# Antibody contacts on a MerR family transcriptional regulator

The binder covered a largely helical surface of a MerR family transcriptional regulator from Bacteroidota, together with the adjoining loops. Acidic, polar and hydrophobic side chains lay close together across this surface.

Target sequence: MSVSEKEETKKLFFTISEVSEMFELNASTLRFWEKEFELLKPSKNKKGNRTFTQKDIDYISKIVELVKQKGFTIQGAKEQLKKGGTGTQTLSNTAEVIAKLHSIKNKLIDLKDKI

The binder was an antibody Fv, made of heavy-chain (HC) and light-chain (LC) variable domains.

Starting design: VH: QVQLTESGPGLVAPSQSLSITCTVSGFSLTDYFLHWVRQPPGKGLEWLVVIDSDGNTHYNSALKSRLSISKDNSKSQVFLKMNSLQTDDTAMYYCARFGLNSYWGQGTTLTVSS VL: DIELTQSPATLSVTPGDSVSLSCRASQSINQPLHWYQQKSHESPRLLIKYASALESGIPSRFSGSGSGTDFTLSINSVETEDFGMYFCQQSYSSPRTFGGGTKLEIK

Here is the predicted structure of the unmutated complex.
């Protein structure tokens, strides 16, 4: 397999504006989460602008799921991410269960012949 | 529950202006971005503009000179204005909320015809 | 602007077939590539977000893969309700752009 075109994941850095676009989060929200979440520490380039890695993007996605989708407070999300030990295994299993319950609910709604 | 509803004039003469309103419910415009996207009949989707939760805007550069977006957070309304309409502006116009989830309105048809 | 090129323009298949739809970006965009389904006279419906994450309520026969410039939507065992248009969308860089679409139609 050619890997010359596959170096993008290691070399890709995202500006705060690009991350804002991806998640539809204001830059002010991202800066606030940077202060609140220990593992969200984007580096800064020579101009002083934040640069986000794929690891940062993945972490932000977890925060968004907890806070925006599941309704956790910031403090609750911080505790949930810590309970995953060195990772987020507990969170992943819980999210899978919730997703499965929603899938079952949607199937039951679809089985009704009226809306 | 999240709901978006577009309303607009339907039929407009060339060279005039379009004004369409997106009314939202189930969420606050102070928490989410709101987009406009259009679709000419039988064609693909074209992104037009976004207004973020703080009121900052970003426009499709090809249309920027003719587009304007604003909102009234207290009324849960987002407004799209497009000037100098031509027949190729005929399309379905959607408002949408993106991010982790995607919600679209039903769309409002604009026909530009003399 | 980032251009998204979808292929093929049309796929004619029989229910039960498995298919793959392609979306290629004009530059590398890593993960923020999304897939939508649009049936006649309806608004687009999100299927897959961030290349591979299945949206809540979407059947598991839909899956997405890819990164960088090449992305694929796969439908395992097409059902009659799956016929319609499929669009990709990128959210890596403003403006958000859409592919031209692939029409999935009954053979």
């Amino acid at each position: 397999m050619s890997v010359s075109e596959k170096e993008e994941t290691k070399k890709l850095f995202f500006t705060i504006s690009e991350v804002s676009e991806m998640f539809e989060l204001n830059a002010s929200t991202l800066r606030f989460w940077e202060k609140e979440f220990e593992l969200l520490k984007p580096s800064k380039n020579k101009k002083g602008n934040r640069t986000f890695t794929q690891k940062d993007i993945d972490y932000i996605s977890k925060i968004v799921e907890l806070v925006k989708q599941k309704g956790f407070t910031i403090q609750g999300a911080k505790e949930q991410l810590k309970k995953g030990g060195t990772g987020t295994q507990t969170l992943s299993n819980t999210a899978e269960v919730i997703a499965k319950l929603h899938s079952i609910k949607n199937k039951l709604i679809d089985l009704k012949d009226k809306i | 529950q999240v709901q978006l509803t577009e309303s607009g004039p339907g039929l407009v003469a060339p060279s005039q202006s379009l004004s369409i309103t997106c009314t939202v419910s189930g969420f606050s415009l102070t928490d989410y971005f709101l987009h406009w996207v259009r679709q000419p009949p039988g064609k693909g989707l074209e992104w037009l503009v976004v207004i973020d939760s703080d009121g900052n805007t970003h426009y499709n550069s090809a249309l920027k000179s003719r587009l304007s977006i604003s909102k009234d957070n207290s009324k849960s309304q987002v407004f799209l204005k497009m000037n100098s309409l031509q027949t190729d502006d005929t399309a379905m116009y959607y408002c949408a909320r993106f991010g982790l989830n995607s919600y679209w309105g039903q769309g409002t048809t604009l026909t530009v015809s003399s | 602007d980032i251009e998204l090129t979808q292929s093929p323009a049309t796929l004619s298949v029989t229910p039960g077939d498995s298919v793959s739809l392609s979306c290629r970006a004009s530059q590398s965009i890593n993960q923020p590539l999304h897939w939508y389904q649009q049936k006649s006279h309806e608004s687009p419906r999100l299927l897959i977000k961030y290349a591979s994450a299945l949206e809540s309520g979407i059947p598991s026969r839909f899956s997405g893969s890819g990164s960088g410039t090449d992305f694929t939507l796969s439908i395992n065992s097409v059902e009659t309700e799956d016929f319609g248009m499929y669009f990709c969308q990128q959210s890596y860089s403003s403006p958000r752009t859409f592919g031209g679409g692939t029409k999935l139609e009954i053979k």

All structures and binding effects were computed, not measured, and may be mistaken. Numbering runs sequentially along each chain rather than following an antibody scheme. Binder residues carry HC or LC, and unprefixed residues belong to the target.

Initially, HC Phe33 lay against Glu24, Leu25 and Asn26. HC His35 hydrogen-bonded to Glu24, which also formed a salt bridge with LC Arg96, while LC Pro32 and LC Tyr50 rested on Met22. Each candidate was built from the current lead and compared with it.

## Loops facing Phe14, Glu21, Met22 and Val64

The first candidate, LC N30I, replaced a CDR-L1 asparagine that grazed Phe14 and Gln54. With it in place, the target was predicted to be engaged about as well as by the starting design, which remained the lead. The pose shifted and the isoleucine settled against Lys11 and Phe14, but this nonpolar contact apparently brought no net benefit.

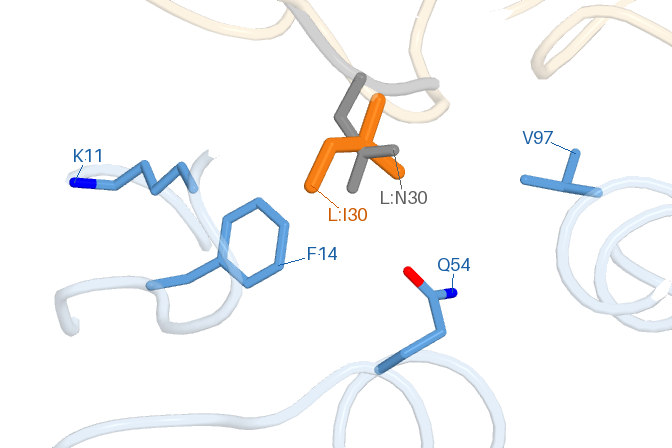
LC N30I near Lys11, Phe14 and Gln54, with the earlier binder overlaid on the new pose, the old side chain gray, the new one orange and target residues blue. The close-ups each come from a single predicted structure, whose polar contacts are dashed; the text counts only contacts that most of the models share.

LC S94G removed a CDR-L3 side chain that only brushed Glu21. This form performed on a par with the current lead in the predictions and was not kept. Glycine stayed in equally faint contact, suggesting that the serine contributed little in this pose.

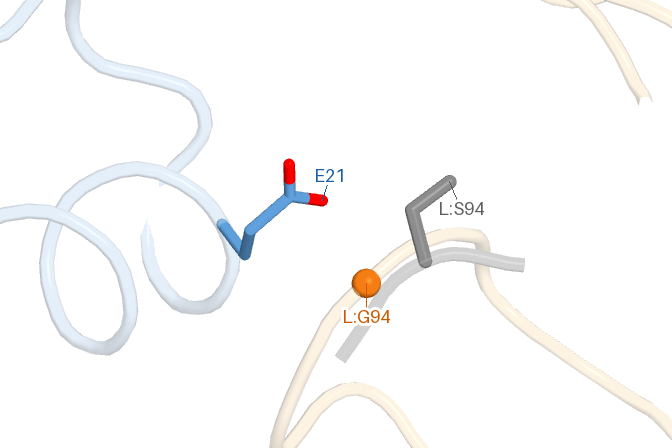
LC S94G beside target Glu21.

HC L100K/LC P32D put charges in place of a CDR-H3 leucine resting on Val64 and a CDR-L1 proline resting on Met22. The variant was expected to bind less tightly than the current lead. It could not be placed reliably on the target. Burying charges against hydrophobic partners was a plausible cost, although neither replacement was tested separately.

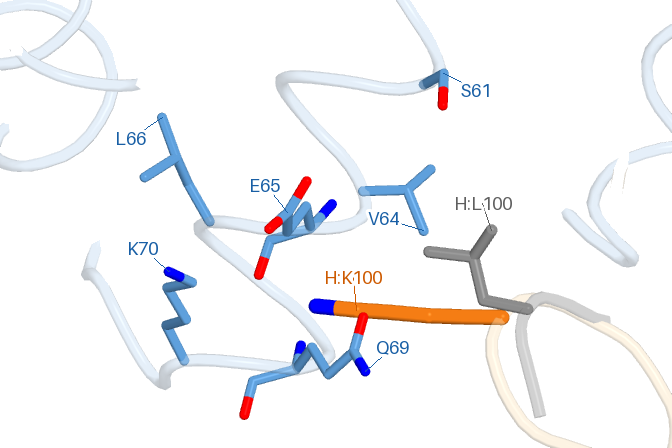
HC L100K overlaid on the earlier pose, near target Val64, Glu65 and Gln69.

## CDR-H2 and the stretch from Glu21 to Asn26

HC D52T/D54Y replaced two CDR-H2 aspartates, the first barely reaching Asn26 and the second hydrogen-bonded to it. The pair weakened predicted binding. No dependable pose emerged, so loss of that hydrogen bond and crowding by the tyrosine remained only possible explanations.

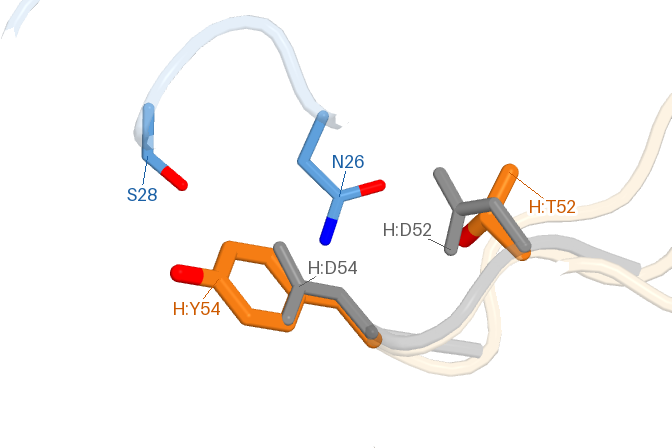
HC D52T/D54Y overlaid on the earlier pose, beside target Asn26 and Ser28.

HC D52R/LC A53S changed the aspartate at the fringe of Asn26 and a CDR-L2 alanine with no steady target contact. There was reason to expect stronger binding, and this candidate became the current lead. In a shifted pose, HC Arg52 formed a salt bridge with Glu21 and hydrogen bonds to the side chain and backbone of Ser17. LC Ser53 bonded to Gln69, and HC His58 to Glu21. A long, positive side chain probably suited this acidic patch better than aspartate, though the gain belonged to the pair.

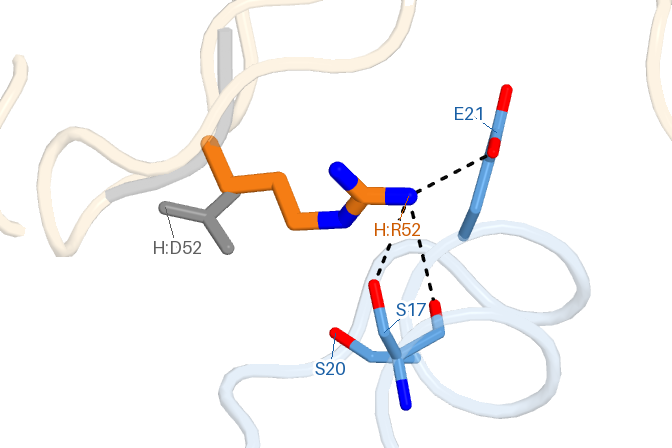
HC D52R with target Ser17, Ser20 and Glu21, the earlier binder overlaid on the new pose.

HC F98Y/LC Y92F added a hydroxyl to the CDR-H3 ring lying against Glu24. It also removed one from the CDR-L3 tyrosine that touched Phe14 and Met22 and hydrogen-bonded to Gln54. With both in place, modelled engagement was worse than for the current lead. The rings kept their packing, and LC Phe92 also reached Lys11, but the Gln54 bond disappeared. The pose shifted, and hydrogen bonds to Ser17, Glu21 and Ser61 were lost elsewhere, which may explain the decline.

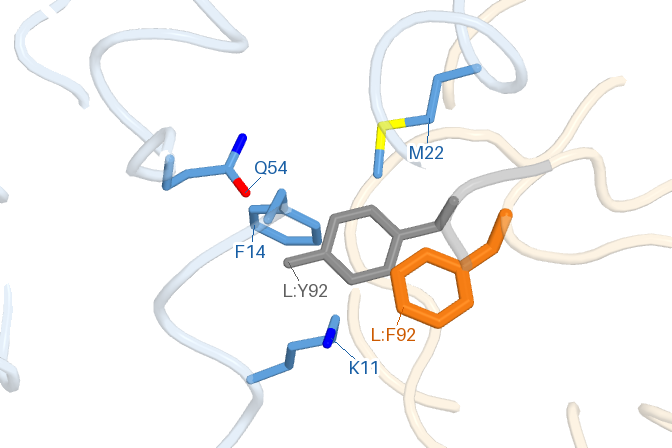
LC Y92F among target Lys11, Phe14, Met22 and Gln54.

HC H58D/LC S94K replaced the CDR-H2 histidine bonded to Glu21 and the serine that skimmed the same glutamate. This form was predicted to perform worse than the current lead. HC Asp58 brought a negative charge close to Glu21, while the lysine found no stable partner. Repulsion plausibly contributed to the accompanying shift in pose, in which hydrogen bonds to Ser17, Asp58 and Gln69 were lost.

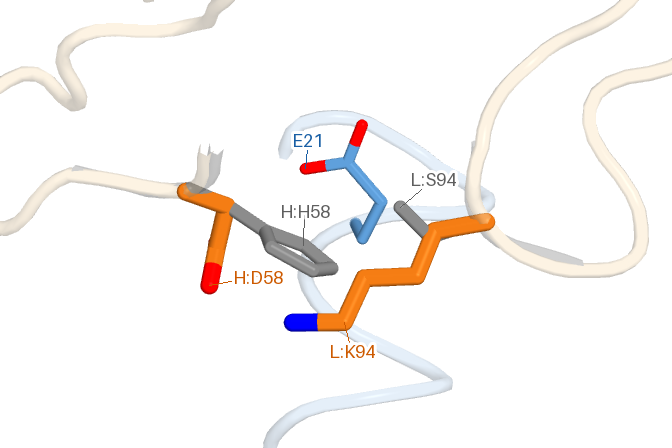
HC H58D/LC S94K around target Glu21, the earlier binder overlaid on the new pose.

## CDR-H3 and CDR-H1

HC L100Y/LC Q27R changed the leucine, now lying against Lys68 and Gln69, and a CDR-L1 glutamine that scarcely reached Thr9. The variant was expected to bind about as tightly as the current lead and was not retained. The tyrosine contacted Val64, Lys68 and Gln69 and hydrogen-bonded to the last, whereas the arginine made no lasting contact. A larger ring evidently fitted, but its extra contacts brought no apparent advantage.

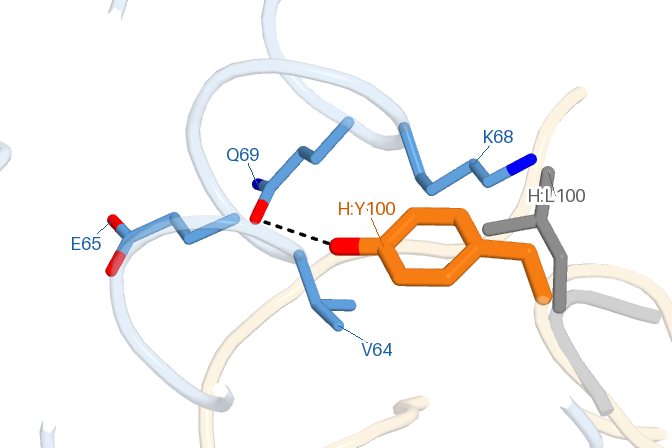
HC L100Y beside target Val64, Glu65, Lys68 and Gln69.

HC D31T/H35N altered a CDR-H1 aspartate in slight contact with Asn26 and the histidine that both touched and hydrogen-bonded to Glu24. The pair had essentially no effect on computed binding, and the lead was unchanged. HC Asn35 preserved the Glu24 bond, and the backbone of HC Thr31 bonded to Asn26. Gains elsewhere, including packing against Glu21, may have offset losses such as the hydrogen bond to Ser61.

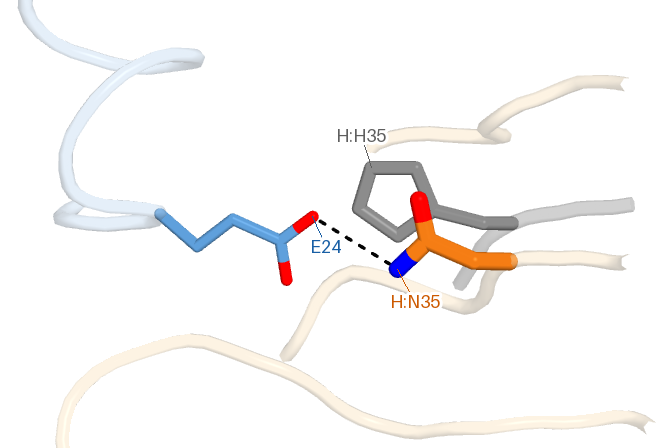
HC H35N next to target Glu24.

HC F33G/S53N replaced the CDR-H1 ring covering Ser20, Glu24 and Leu25 and the CDR-H2 serine bonded to Asn26. There was reason to expect far weaker binding than with the current lead. No trustworthy pose was obtained. Glycine probably removed a broad packing surface and loosened the loop, although the asparagine could also have contributed.

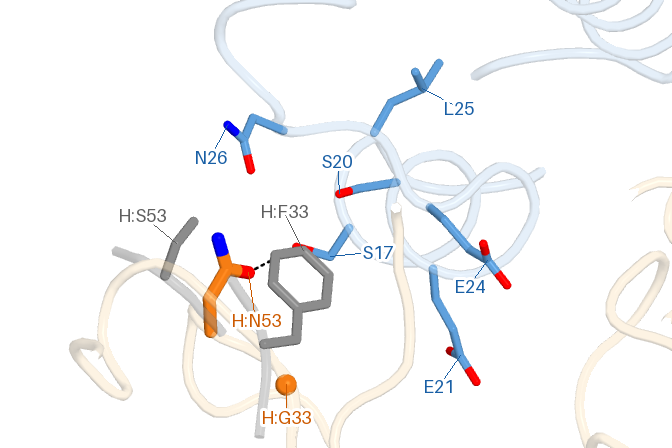
HC F33G/S53N with target Ser20, Glu24, Leu25 and Asn26.

## CDR-L1 and the surface around Met22

HC F98L/LC P32F exchanged the ring against Glu24 for leucine and the proline against Met22 for phenylalanine. With these in place, the target was predicted to be engaged better, and both were carried into the new lead. LC Phe32 spanned Met22, Phe23 and Ile57, while HC Leu98 only grazed Glu24. The pose shifted, HC Arg52 gained a bond to Ser20, HC Leu100 regained Val64, and LC Asn30 switched its bond from Asp58 to Gln54. Fuller coverage of the hydrophobic patch was a likely reason, but the two effects were not separated.

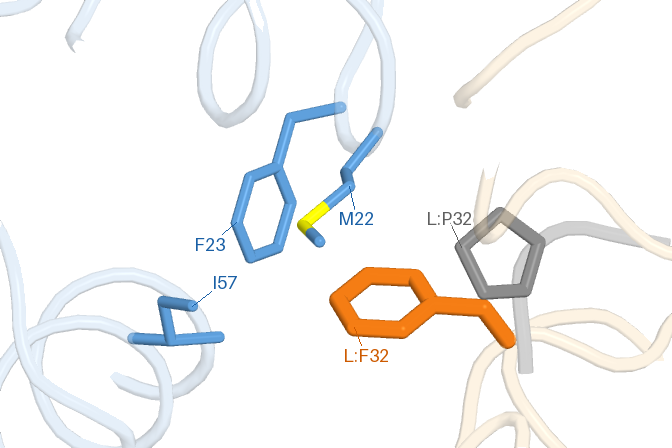
LC P32F with target Met22, Phe23 and Ile57.

LC Y92F was then tried alone, at a tyrosine that now touched Phe14 and Met22 without bonding to Gln54. In the models, this form performed on a par with the current lead, so tyrosine stayed. Phenylalanine kept both contacts, implying that the hydroxyl was dispensable in this pose.

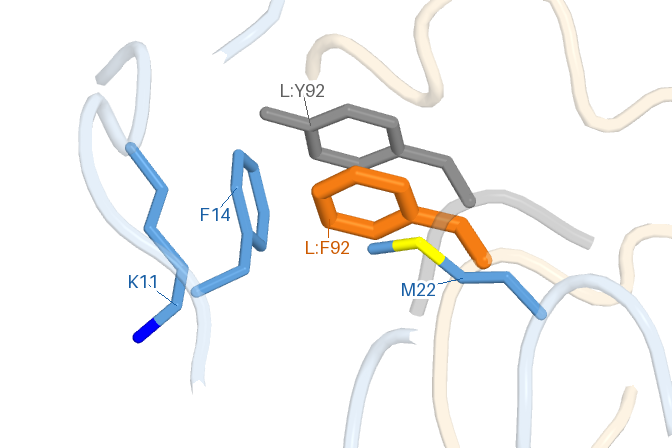
LC Y92F near target Lys11, Phe14 and Met22.

LC Q31F replaced the CDR-L1 glutamine that hydrogen-bonded to Ser61. Taken alone, this replacement was predicted to tighten binding, and the variant became the current lead. The new ring lay against Phe23, Ile57 and Ser61, sharing two partners with LC Phe32. Burying more of this nonpolar surface apparently outweighed the lost hydrogen bond.

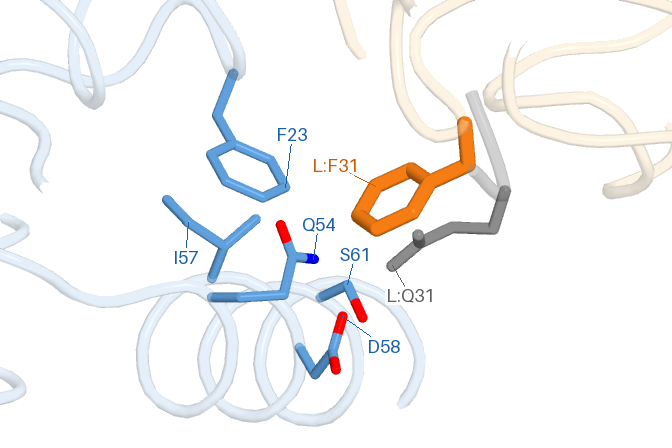
LC Q31F with target Phe23, Ile57 and Ser61.

HC R52L/LC N30H replaced the arginine that held Ser17, Ser20 and Glu21 and the asparagine bonded to Gln54. The pair weakened modelled binding relative to the current lead. Leucine still touched Ser17 and Glu21 but could supply neither the salt bridge nor the hydrogen bonds, and histidine hardly reached Asp58. The pose shifted, and extra packing by HC Phe33 seemingly could not repay the lost polar bonds and the reduced packing at Ile57, Val64 and Gln69.

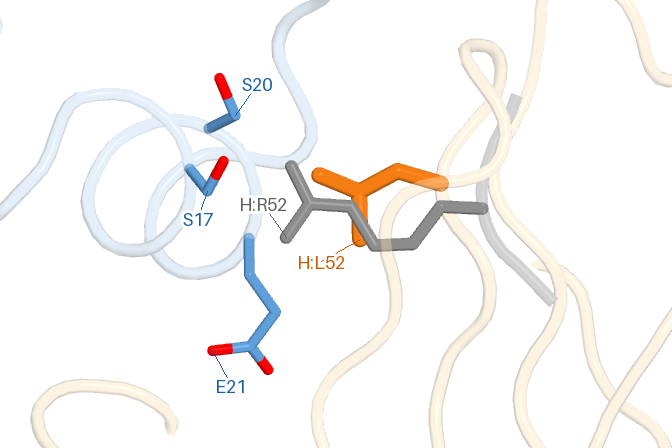
HC R52L beside target Ser17, Ser20 and Glu21.

LC F31N put a small amide in place of the ring contacting Phe23, Ile57 and Ser61. There was reason to expect weaker binding than with the current lead. The asparagine made no steady contact, and LC Tyr50 lost Phe23 while bonds to Ser20 and the Met22 backbone also lapsed. Both amides examined here trailed phenylalanine, consistent with a preference for hydrophobic bulk.

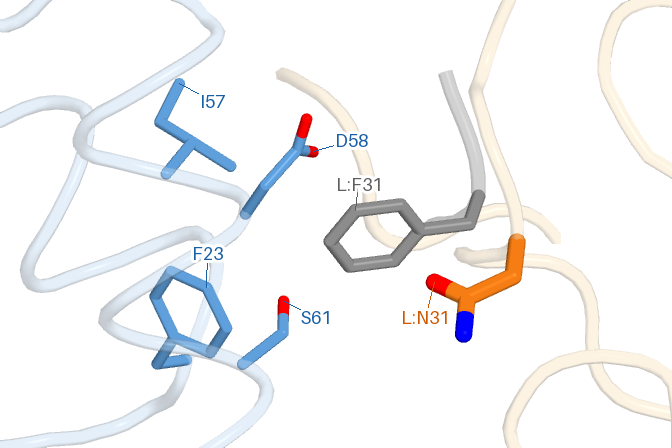
LC F31N near target Phe23, Ile57, Asp58 and Ser61.

## The segment from Ser20 to Glu24

HC F33N/LC F32L replaced two rings, the first covering Ser20, Glu21 and Glu24 and the second Met22, Phe23 and Ile57. With both changes in place, predicted engagement was far worse than for the current lead. The asparagine bonded to the Ser17 backbone, and the leucine retained only Phe23. In the shifted pose, HC His35 lost its bond to Glu24 and HC Arg52 its bonds to Ser17. One or both rings probably helped hold these polar contacts in register.

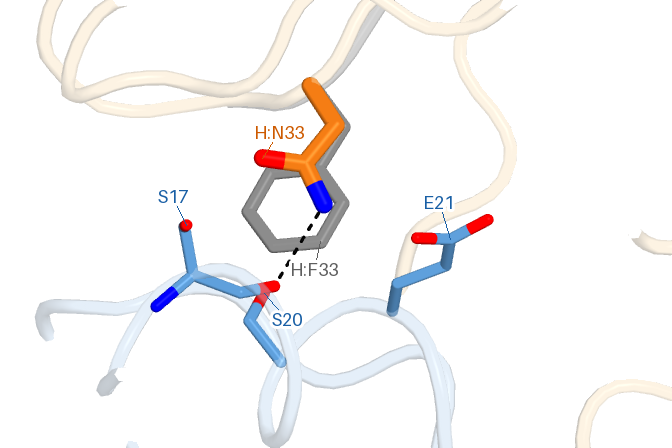
HC F33N with target Ser17, Ser20 and Glu21, the earlier binder overlaid on the new pose.

HC H58N/LC S91T changed the histidine bonded to Glu21 and a CDR-L3 serine bonded to the Met22 backbone. This form was computed to perform worse than the current lead. Asparagine preserved the Glu21 bond, but threonine only brushed Met22. Packing against Ile57 and Val64 and the bond from LC Ser94 to Glu21 were lost, although bonds to Asn26 and Gln69 appeared. Threonine's extra methyl may have disturbed a close fit, but its effect was not isolated.

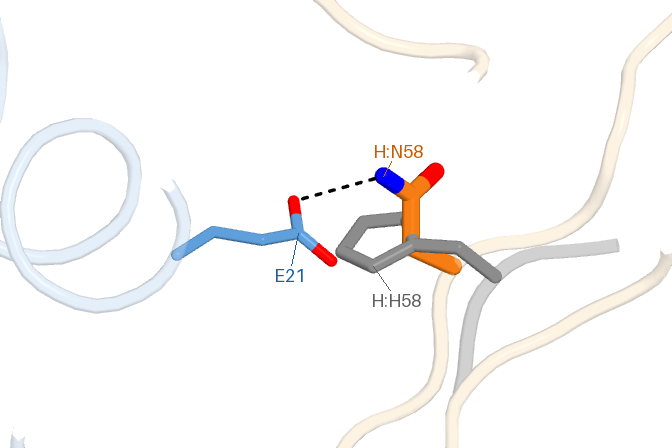
HC H58N beside target Glu21.

## The whole interface

The best design carried HC D52R/F98L and LC Q31F/P32F/A53S. It was predicted to bind far better than the starting design, with a confidently modelled interface.

Final design: VH: QVQLTESGPGLVAPSQSLSITCTVSGFSLTDYFLHWVRQPPGKGLEWLVVIRSDGNTHYNSALKSRLSISKDNSKSQVFLKMNSLQTDDTAMYYCARLGLNSYWGQGTTLTVSS VL: DIELTQSPATLSVTPGDSVSLSCRASQSINFFLHWYQQKSHESPRLLIKYASSLESGIPSRFSGSGSGTDFTLSINSVETEDFGMYFCQQSYSSPRTFGGGTKLEIK

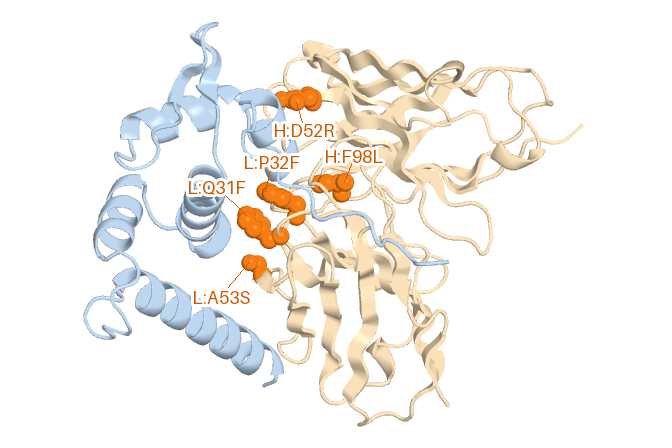
The final complex, with the target pale blue, the binder pale orange and side chains that differ from the start shown as orange spheres.

The predictions favored aromatic coverage of the hydrophobic patch formed by Met22, Phe23 and Ile57, supplied by LC Phe31 and LC Phe32. The evidence was clearest for LC Phe31, whose position was varied alone. They also favored keeping HC Phe33 over Ser20, Glu21 and Glu24, since both paired replacements that removed it fared far worse. Either tyrosine or phenylalanine served at LC 92 in the later pose, and either leucine or tyrosine at HC 100.

On the acidic side, the predictions favored positive charges and hydrogen-bond donors. HC Arg52 and HC His58 met Glu21, LC Arg96 bridged Glu21 and Glu24, and histidine or asparagine at HC 35 bonded to Glu24. Small hydroxyl side chains, HC Ser53 and LC Ser91, held Asn26 and the Met22 backbone.

The changes to avoid, mostly inferred from paired replacements, were an acid near Glu21, charges against Met22 or Val64, a nonpolar substitute for HC Arg52, and smaller side chains at HC 33, LC 31 or LC 32.